Mutating an antibody Fv against a stress-response A/B barrel protein

The target is a stress-response A/B barrel domain-containing protein from Eubacteriales, possibly just one domain of it: MIRHMIFWNLAEENADRVETERFLKETFAAMVGAVPGLRAAHIGFDQWLGTHGVGLSCDLDSMEALAAYQDYPPHVAFKRWAKVHLKDRCCVDLEVAE

The starting antibody, numbered sequentially along its heavy (H:) and light (L:) chains, is: VH: EVKLHQSGAELVNPGASVKISCKAPGYNVRVNLWEWVKQRPGHGLEWIGEIIPGIGLINYNEKFKDKATFTADTSSNTAYMQLSSLTSDDSAVYYCAKGGSQYWGQGTTVTVSS VL: DIELTQSPSSMYASLGERVTITCKASQDIGKVLNWFQQKPGKSPKTLIYHASLLEDGVPSRFSGSGSGQDYSLIISSLEFEDMGIYYCLQSRSTPYTFGGGTKLELK

Every structure and change in binding here is a computer's prediction, and none has been observed.

We begin with H:p.Tyr27Ser + L:p.Ser52Asp + L:p.Tyr96His, whose predicted binding is weaker than that of the parent sequence, our best design at any given moment. L:Ser52 donates a hydrogen bond to the target's Glu64 (target residues carry no prefix), and aspartate would put like charges together. Repulsion is plausible, but with three mutations and no reliable pose we cannot be sure.

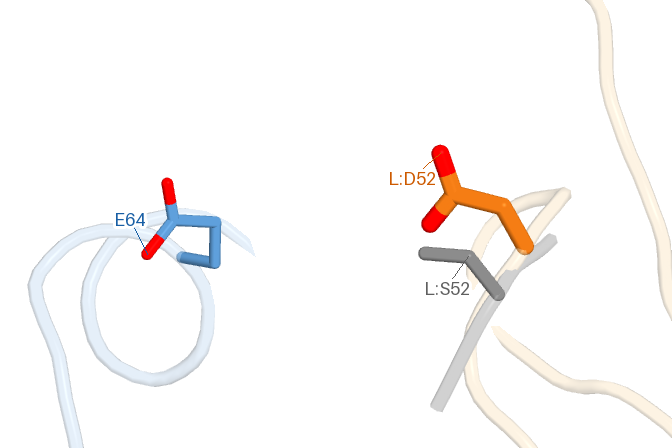
L:p.Ser52Asp beside Glu64, with the old side chain gray, the new one orange and the target blue, as in all close-ups. Only one of the repeated predictions is pictured each time, with dashes for its possible hydrogen bonds; the discussion ignores those that don't recur across predictions.

Next comes L:p.Glu55Leu + L:p.Ser91Tyr, and the computed consequence for complex formation is a gain. The old residues only graze the target, whereas L:Leu55 packs against Pro36 and L:Tyr91 against Pro73. Proline rings offer nonpolar surface, which probably suits both newcomers, although L:Ser52 loses its hydrogen bond. We carry both mutations forward.

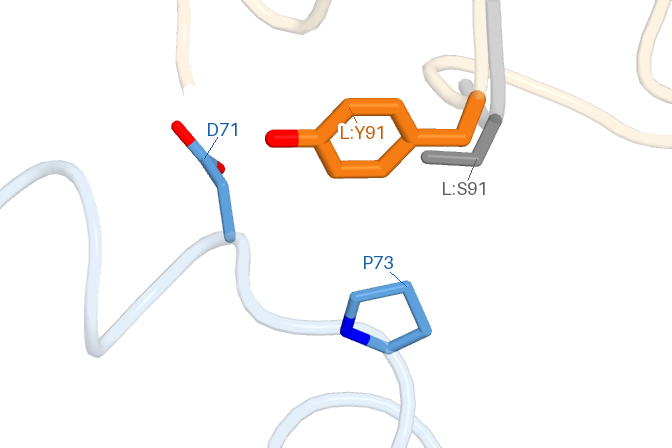
L:p.Ser91Tyr with the target's Asp71 and Pro73.

The H:p.Asn28Arg + L:p.Tyr91Val variant is predicted to engage the target less strongly than the parent sequence. Arginine turns a hydrogen bond with Glu26 into a salt bridge, and valine still rests on Pro73, but H:Val31 loses Phe23. Valine may cover the proline less well, and an exposed salt bridge may add little.

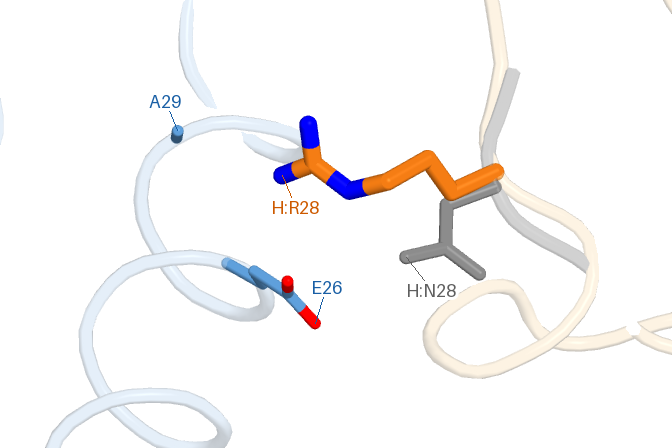
H:p.Asn28Arg with the target's Glu26 and Ala29.

For H:p.Val31Phe + H:p.Leu33Arg, modelled binding strength is far lower, and no dependable pose emerges. In the parent sequence, H:Val31 nestles against Phe23, Glu26 and Thr27, while H:Leu33 covers Pro73 and Pro74. A bulky ring may crowd the first site, and a charge seems ill suited to the second.

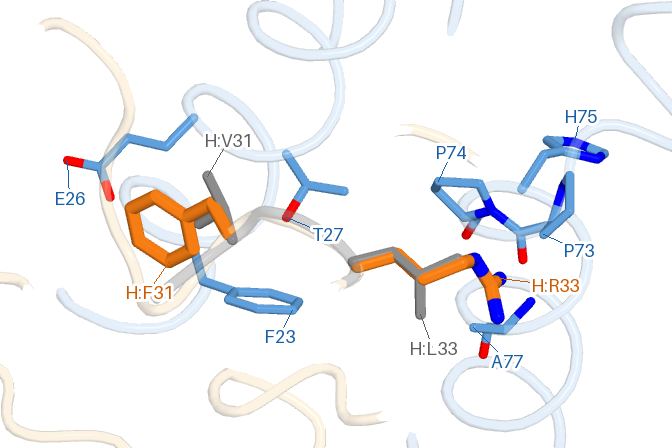
H:p.Val31Phe + H:p.Leu33Arg laid onto the parent pose, near Phe23, Glu26, Thr27, Pro73, Pro74, His75 and Ala77.

Now take H:p.Tyr103Phe + L:p.Thr94Asn: a predicted gain, so this becomes the parent sequence. Either ring at H:103 just brushes Gly33, and neither residue at L:94 holds a steady contact. The contacts leave this improvement unexplained.

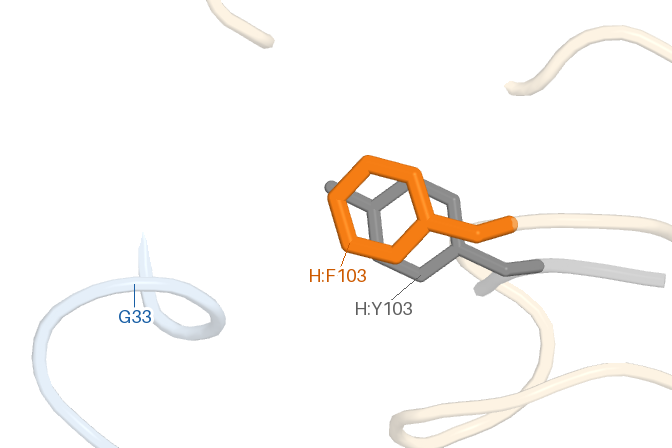
H:p.Tyr103Phe near the target's Gly33.

With L:p.His50Val + L:p.Ser52Ala, the antibody is expected to hold the target much less strongly. L:His50 lies against Ala67, Ala68 and Asp71 and hydrogen-bonds to that aspartate. Valine keeps only the packing on Asp71, and alanine gives up a faint touch on Glu64. The pose shifts, trading several contacts elsewhere, which suggests that the histidine helps position the antibody.

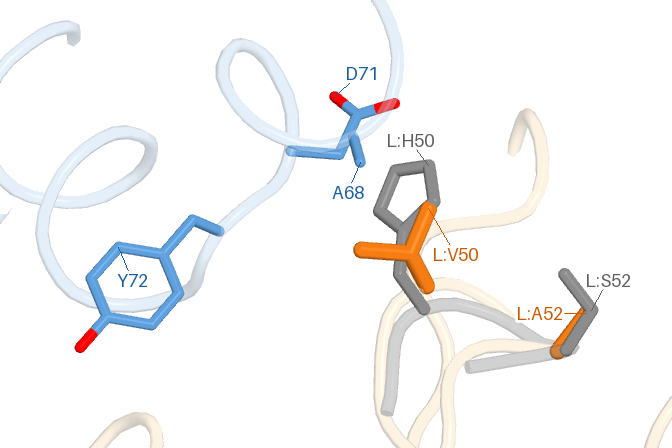
L:p.His50Val + L:p.Ser52Ala near Ala68, Asp71 and Tyr72, with the old binder laid onto the new pose.

Predicted binding for H:p.Gly100Asn + L:p.His50Ser falls far below that of the parent sequence, with no trustworthy pose. Serine can hydrogen-bond, but is probably too short to replace the histidine ring. H:Gly100 skims Tyr72, so adding a side chain there could also cause crowding.

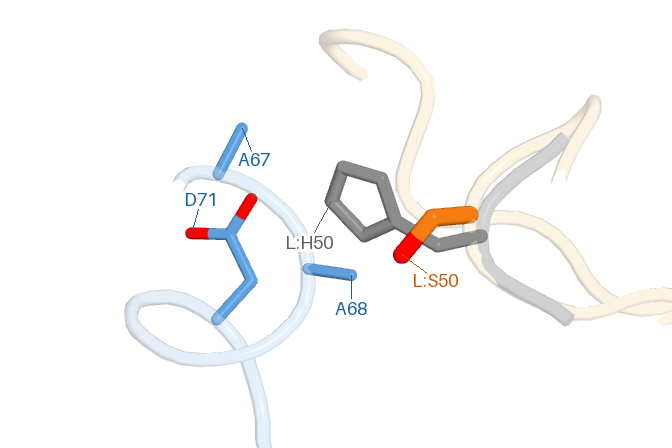
L:p.His50Ser laid onto the parent pose, with Ala67, Ala68 and Asp71.

The next step is H:p.Arg30His + L:p.Tyr49Ile, and it makes little computed difference. H:Arg30 gives up a salt bridge with Glu19, leaving histidine to graze Phe23. Isoleucine at L:49 keeps Pro36 but loses Ala68. Elsewhere H:Ile55 gains Trp81, perhaps compensating, though two other contacts lapse. The parent sequence stays.

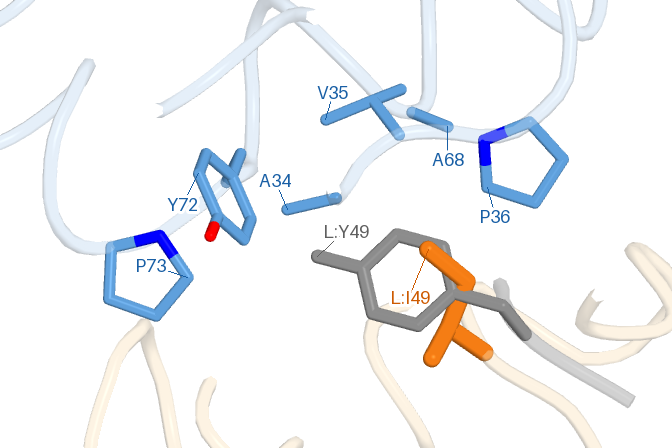
L:p.Tyr49Ile among Ala34, Val35, Pro36, Ala68, Tyr72 and Pro73.

The H:p.Gly99Thr + L:p.His50Leu + L:p.Leu54Ile variant engages far less strongly in the model, which cannot place it with confidence. Leucine offers bulk but no hydrogen bond to Asp71. Once more a glycine beside Tyr72 acquires a side chain, and L:54, at the fringe of Pro36, changes too, so the cause remains open.

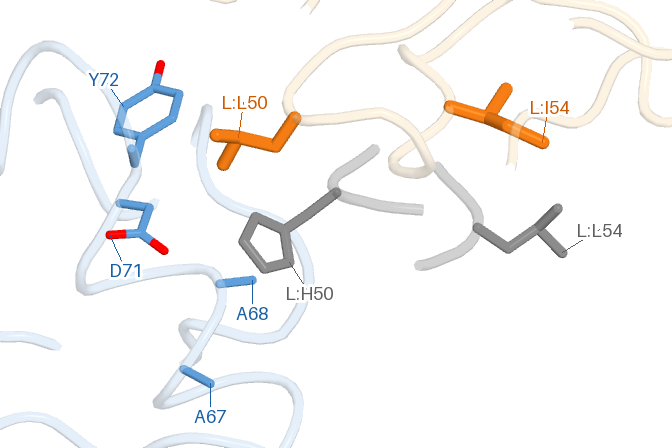
L:p.His50Leu + L:p.Leu54Ile with Ala67, Ala68, Asp71 and Tyr72.

For H:p.Ile55Val + L:p.Val32Ser + L:p.Leu55Met, predicted binding is lower than for the parent sequence. H:Val55 keeps Phe23 and adds Trp81, and methionine still covers Pro36. Serine, however, hardly reaches Asp71, where L:Val32 packed, and L:His50 loses both its packing and its hydrogen bond there. That loosening around Asp71 is a likely cost.

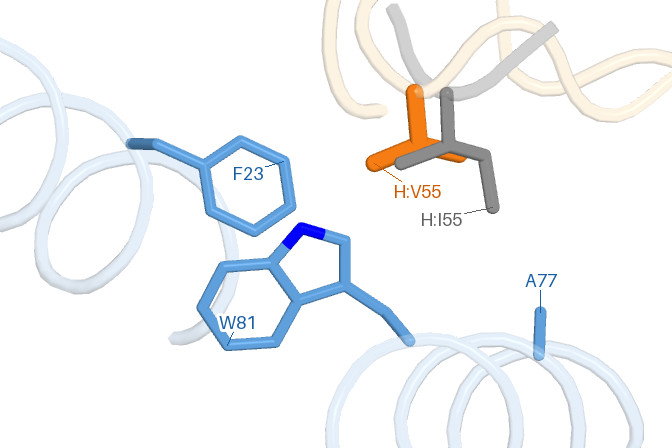
H:p.Ile55Val with Phe23, Ala77 and Trp81.

Then we have L:p.Lys31Asn + L:p.His50Gln: a large predicted loss, without a credible pose. L:Lys31 has no lasting target contact, so suspicion falls mainly on L:50. Glutamine can donate a hydrogen bond, but it lacks the flat ring that rests on Ala67 and Ala68.

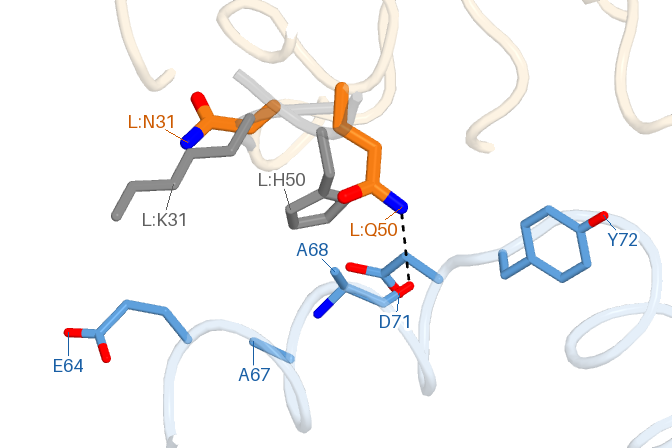
L:p.Lys31Asn + L:p.His50Gln with Glu64, Ala67, Ala68, Asp71 and Tyr72.

The H:p.Gly54Val + L:p.Ser52Glu + L:p.Tyr91Arg variant is computed to bind much less strongly, and its placement is uncertain. Any of the three could contribute. Valine adds bulk where glycine skirts Phe23, glutamate brings negative charge toward Glu64, and arginine removes the aromatic ring from Pro73.

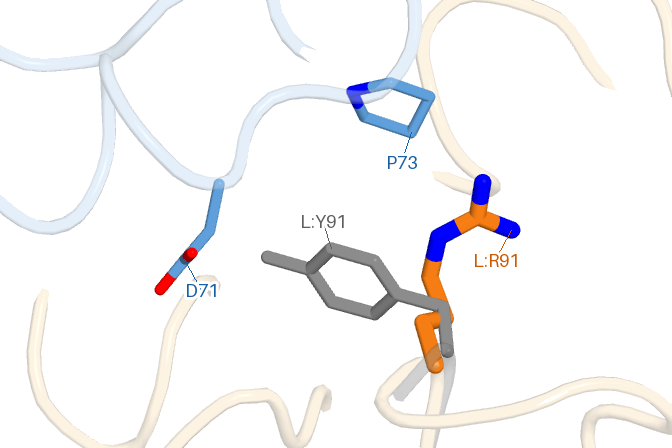
L:p.Tyr91Arg with Asp71 and Pro73.

Modelled binding strength for H:p.Gly99Asn + L:p.Tyr96Glu is far below that of the parent sequence. Yet asparagine packs against Tyr72 and hydrogen-bonds to it, where glycine only came close. Glutamate drops the light touch on Pro73, and H:Arg30 approaches the like-charged Arg22. Loop strain or a poorly accommodated glutamate might outweigh the new bond.

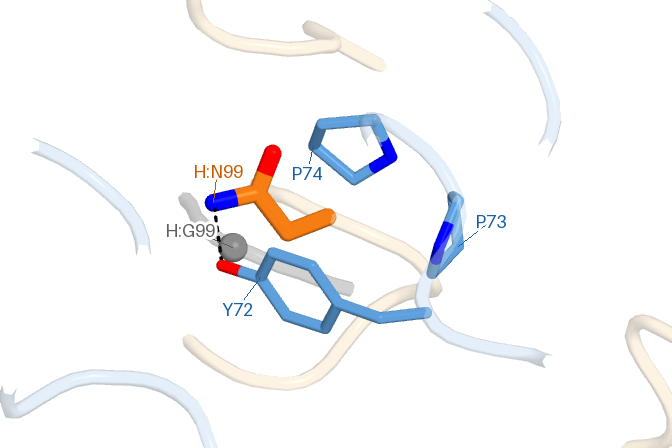
H:p.Gly99Asn with Tyr72, Pro73 and Pro74.

We turn to H:p.Asn32Gln + L:p.Leu53Phe, where the predicted consequence is a loss. H:32 remains marginal to Ala30. Phenylalanine keeps leucine's contacts with Pro36 and Glu64 and adds Ala65 and Ala68, but L:Leu55 comes off Pro36 and H:Arg30 nears Arg22. The larger ring may be gaining surface at its neighbor's expense.

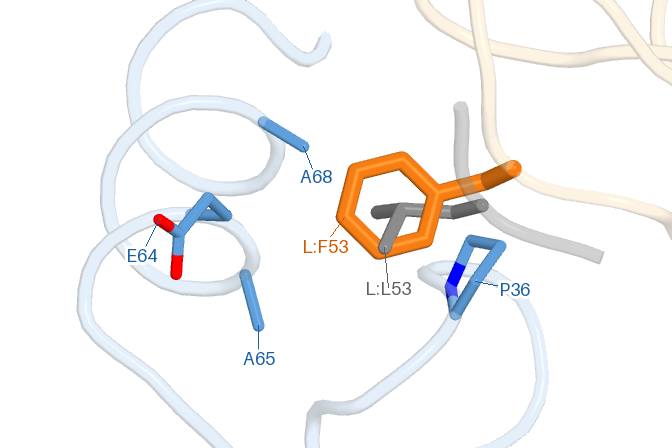
L:p.Leu53Phe with Pro36, Glu64, Ala65 and Ala68.

The H:p.Ile52Met + H:p.Ile55Val + L:p.Val32Lys variant is predicted to engage more strongly, and becomes the parent sequence. Methionine keeps Pro74, while H:55 moves from Phe23 to Ala77 and Trp81. Lysine preserves the packing on Asp71 and adds a salt bridge. L:His50 loses Ala67, but L:Tyr49 now packs on Tyr72 and hydrogen-bonds to the backbone of Ala68 and Tyr72. The benefit may come from several of these changes together.

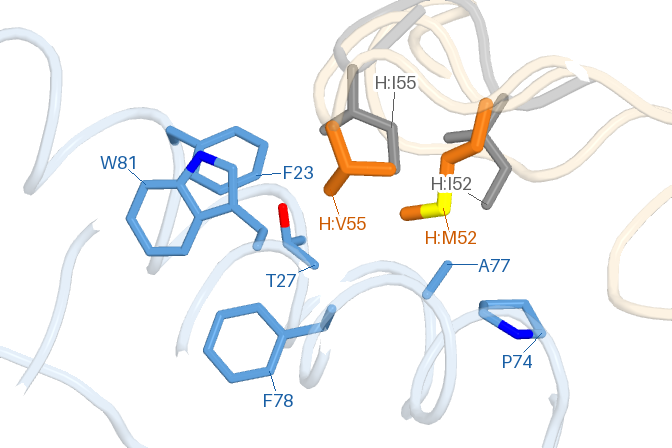
H:p.Ile52Met + H:p.Ile55Val with Phe23, Thr27, Pro74, Ala77, Phe78 and Trp81.

For L:p.Leu53Asp + L:p.Tyr91Arg, expected binding is far weaker. Aspartate keeps Pro36 but loses Glu64, plausibly through repulsion, and arginine still lies on Pro73. L:Tyr49 picks up Pro73 but forfeits its packing on Ala68 and both backbone hydrogen bonds. Charges seem poor substitutes at these packing positions.

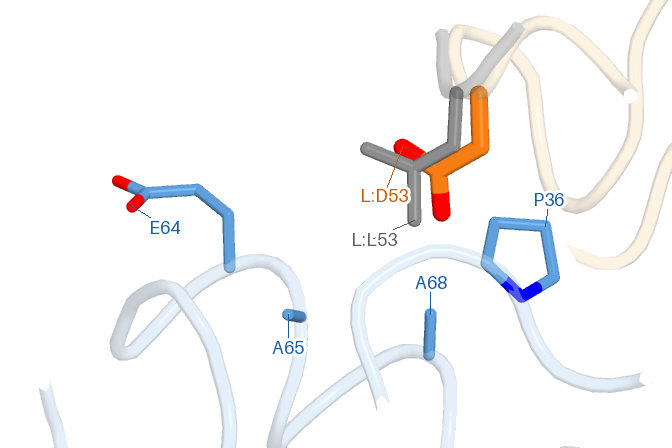
L:p.Leu53Asp with Pro36, Glu64, Ala65 and Ala68.

Now L:p.Lys32Val + L:p.Leu55Glu restores two starting residues, with little predicted difference. The Asp71 salt bridge goes, as do the close packing of L:55 on Pro36 and the L:Tyr49 hydrogen bond to Tyr72, while L:His50 regains Ala67. So neither lysine nor leucine looks essential here, tempering any credit we might give them. We keep the parent sequence.

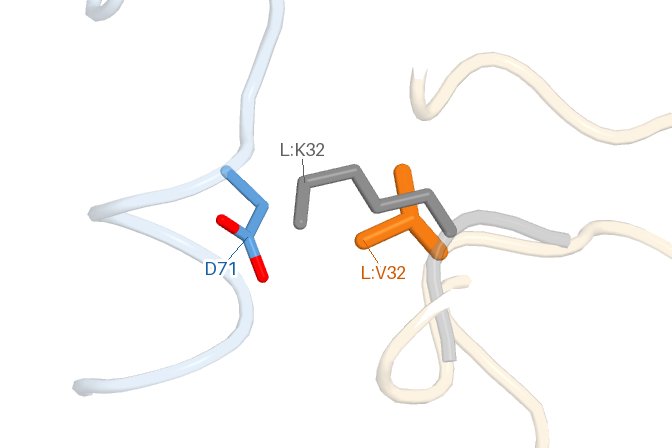
L:p.Lys32Val beside Asp71.

The H:p.Val55Ile + L:p.Asn94Ser variant is modelled to engage about as strongly as the parent sequence, which stays. Isoleucine adds Phe23 to Ala77 and Trp81, but H:Met52 loses Pro74, perhaps an even trade. L:94 still makes no steady contact.

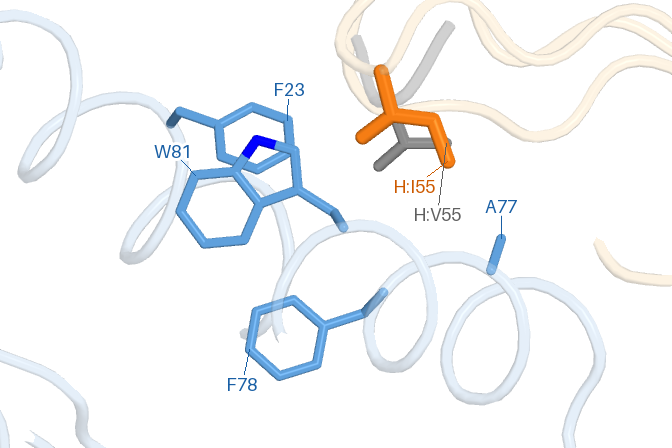
H:p.Val55Ile with Phe23, Ala77, Phe78 and Trp81.

The best design overall carries H:p.Ile52Met + H:p.Ile55Val + H:p.Tyr103Phe + L:p.Val32Lys + L:p.Glu55Leu + L:p.Ser91Tyr + L:p.Thr94Asn. It is predicted to bind far better than the start, with moderate confidence in its interface: VH: EVKLHQSGAELVNPGASVKISCKAPGYNVRVNLWEWVKQRPGHGLEWIGEIMPGVGLINYNEKFKDKATFTADTSSNTAYMQLSSLTSDDSAVYYCAKGGSQFWGQGTTVTVSS VL: DIELTQSPSSMYASLGERVTITCKASQDIGKKLNWFQQKPGKSPKTLIYHASLLLDGVPSRFSGSGSGQDYSLIISSLEFEDMGIYYCLQYRSNPYTFGGGTKLELK

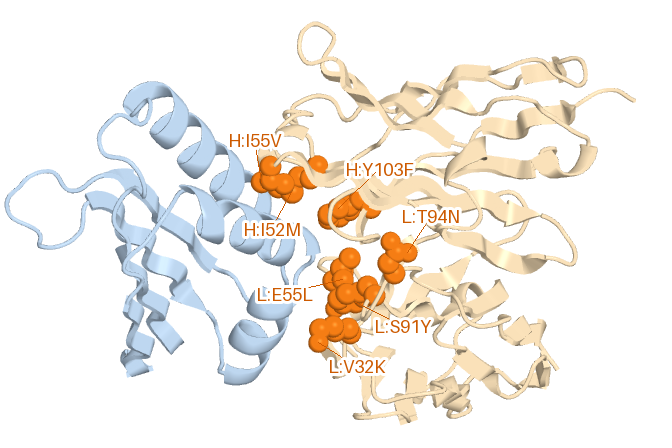
The final complex, with the target pale blue, the binder pale orange and side chains differing from the start as orange spheres.

So what does this target want? The predictions favor histidine at L:50, packing on Ala68 and hydrogen-bonding to Asp71. Every variant replacing it fares far worse, though each carries other mutations too. Around it they favor valine or lysine at L:32 against Asp71, serine at L:52 by Glu64, and leucine at L:53 on Pro36. L:Tyr49 reaches the target's backbone, although isoleucine there is tolerated in an earlier parent sequence.

They also favor uncharged cover for the paired prolines: tyrosine at L:91 on Pro73, leucine at H:33 on both, and methionine or isoleucine at H:52 on Pro74. Valine or isoleucine suits H:55 near Trp81, and compact H:Val31 fits against Phe23. In the final model, H:Phe103 packs on Ala34, H:Asn28 hydrogen-bonds to Glu26, and H:Arg30 pairs with Glu19.

As far as combined mutations let us judge, the predictions argue against acids near Glu64, arginine over the prolines, extra bulk at H:31 or L:53, and side chains on the glycines at H:54, H:99 and H:100. Above all, they favor added contacts that leave the neighboring ones intact.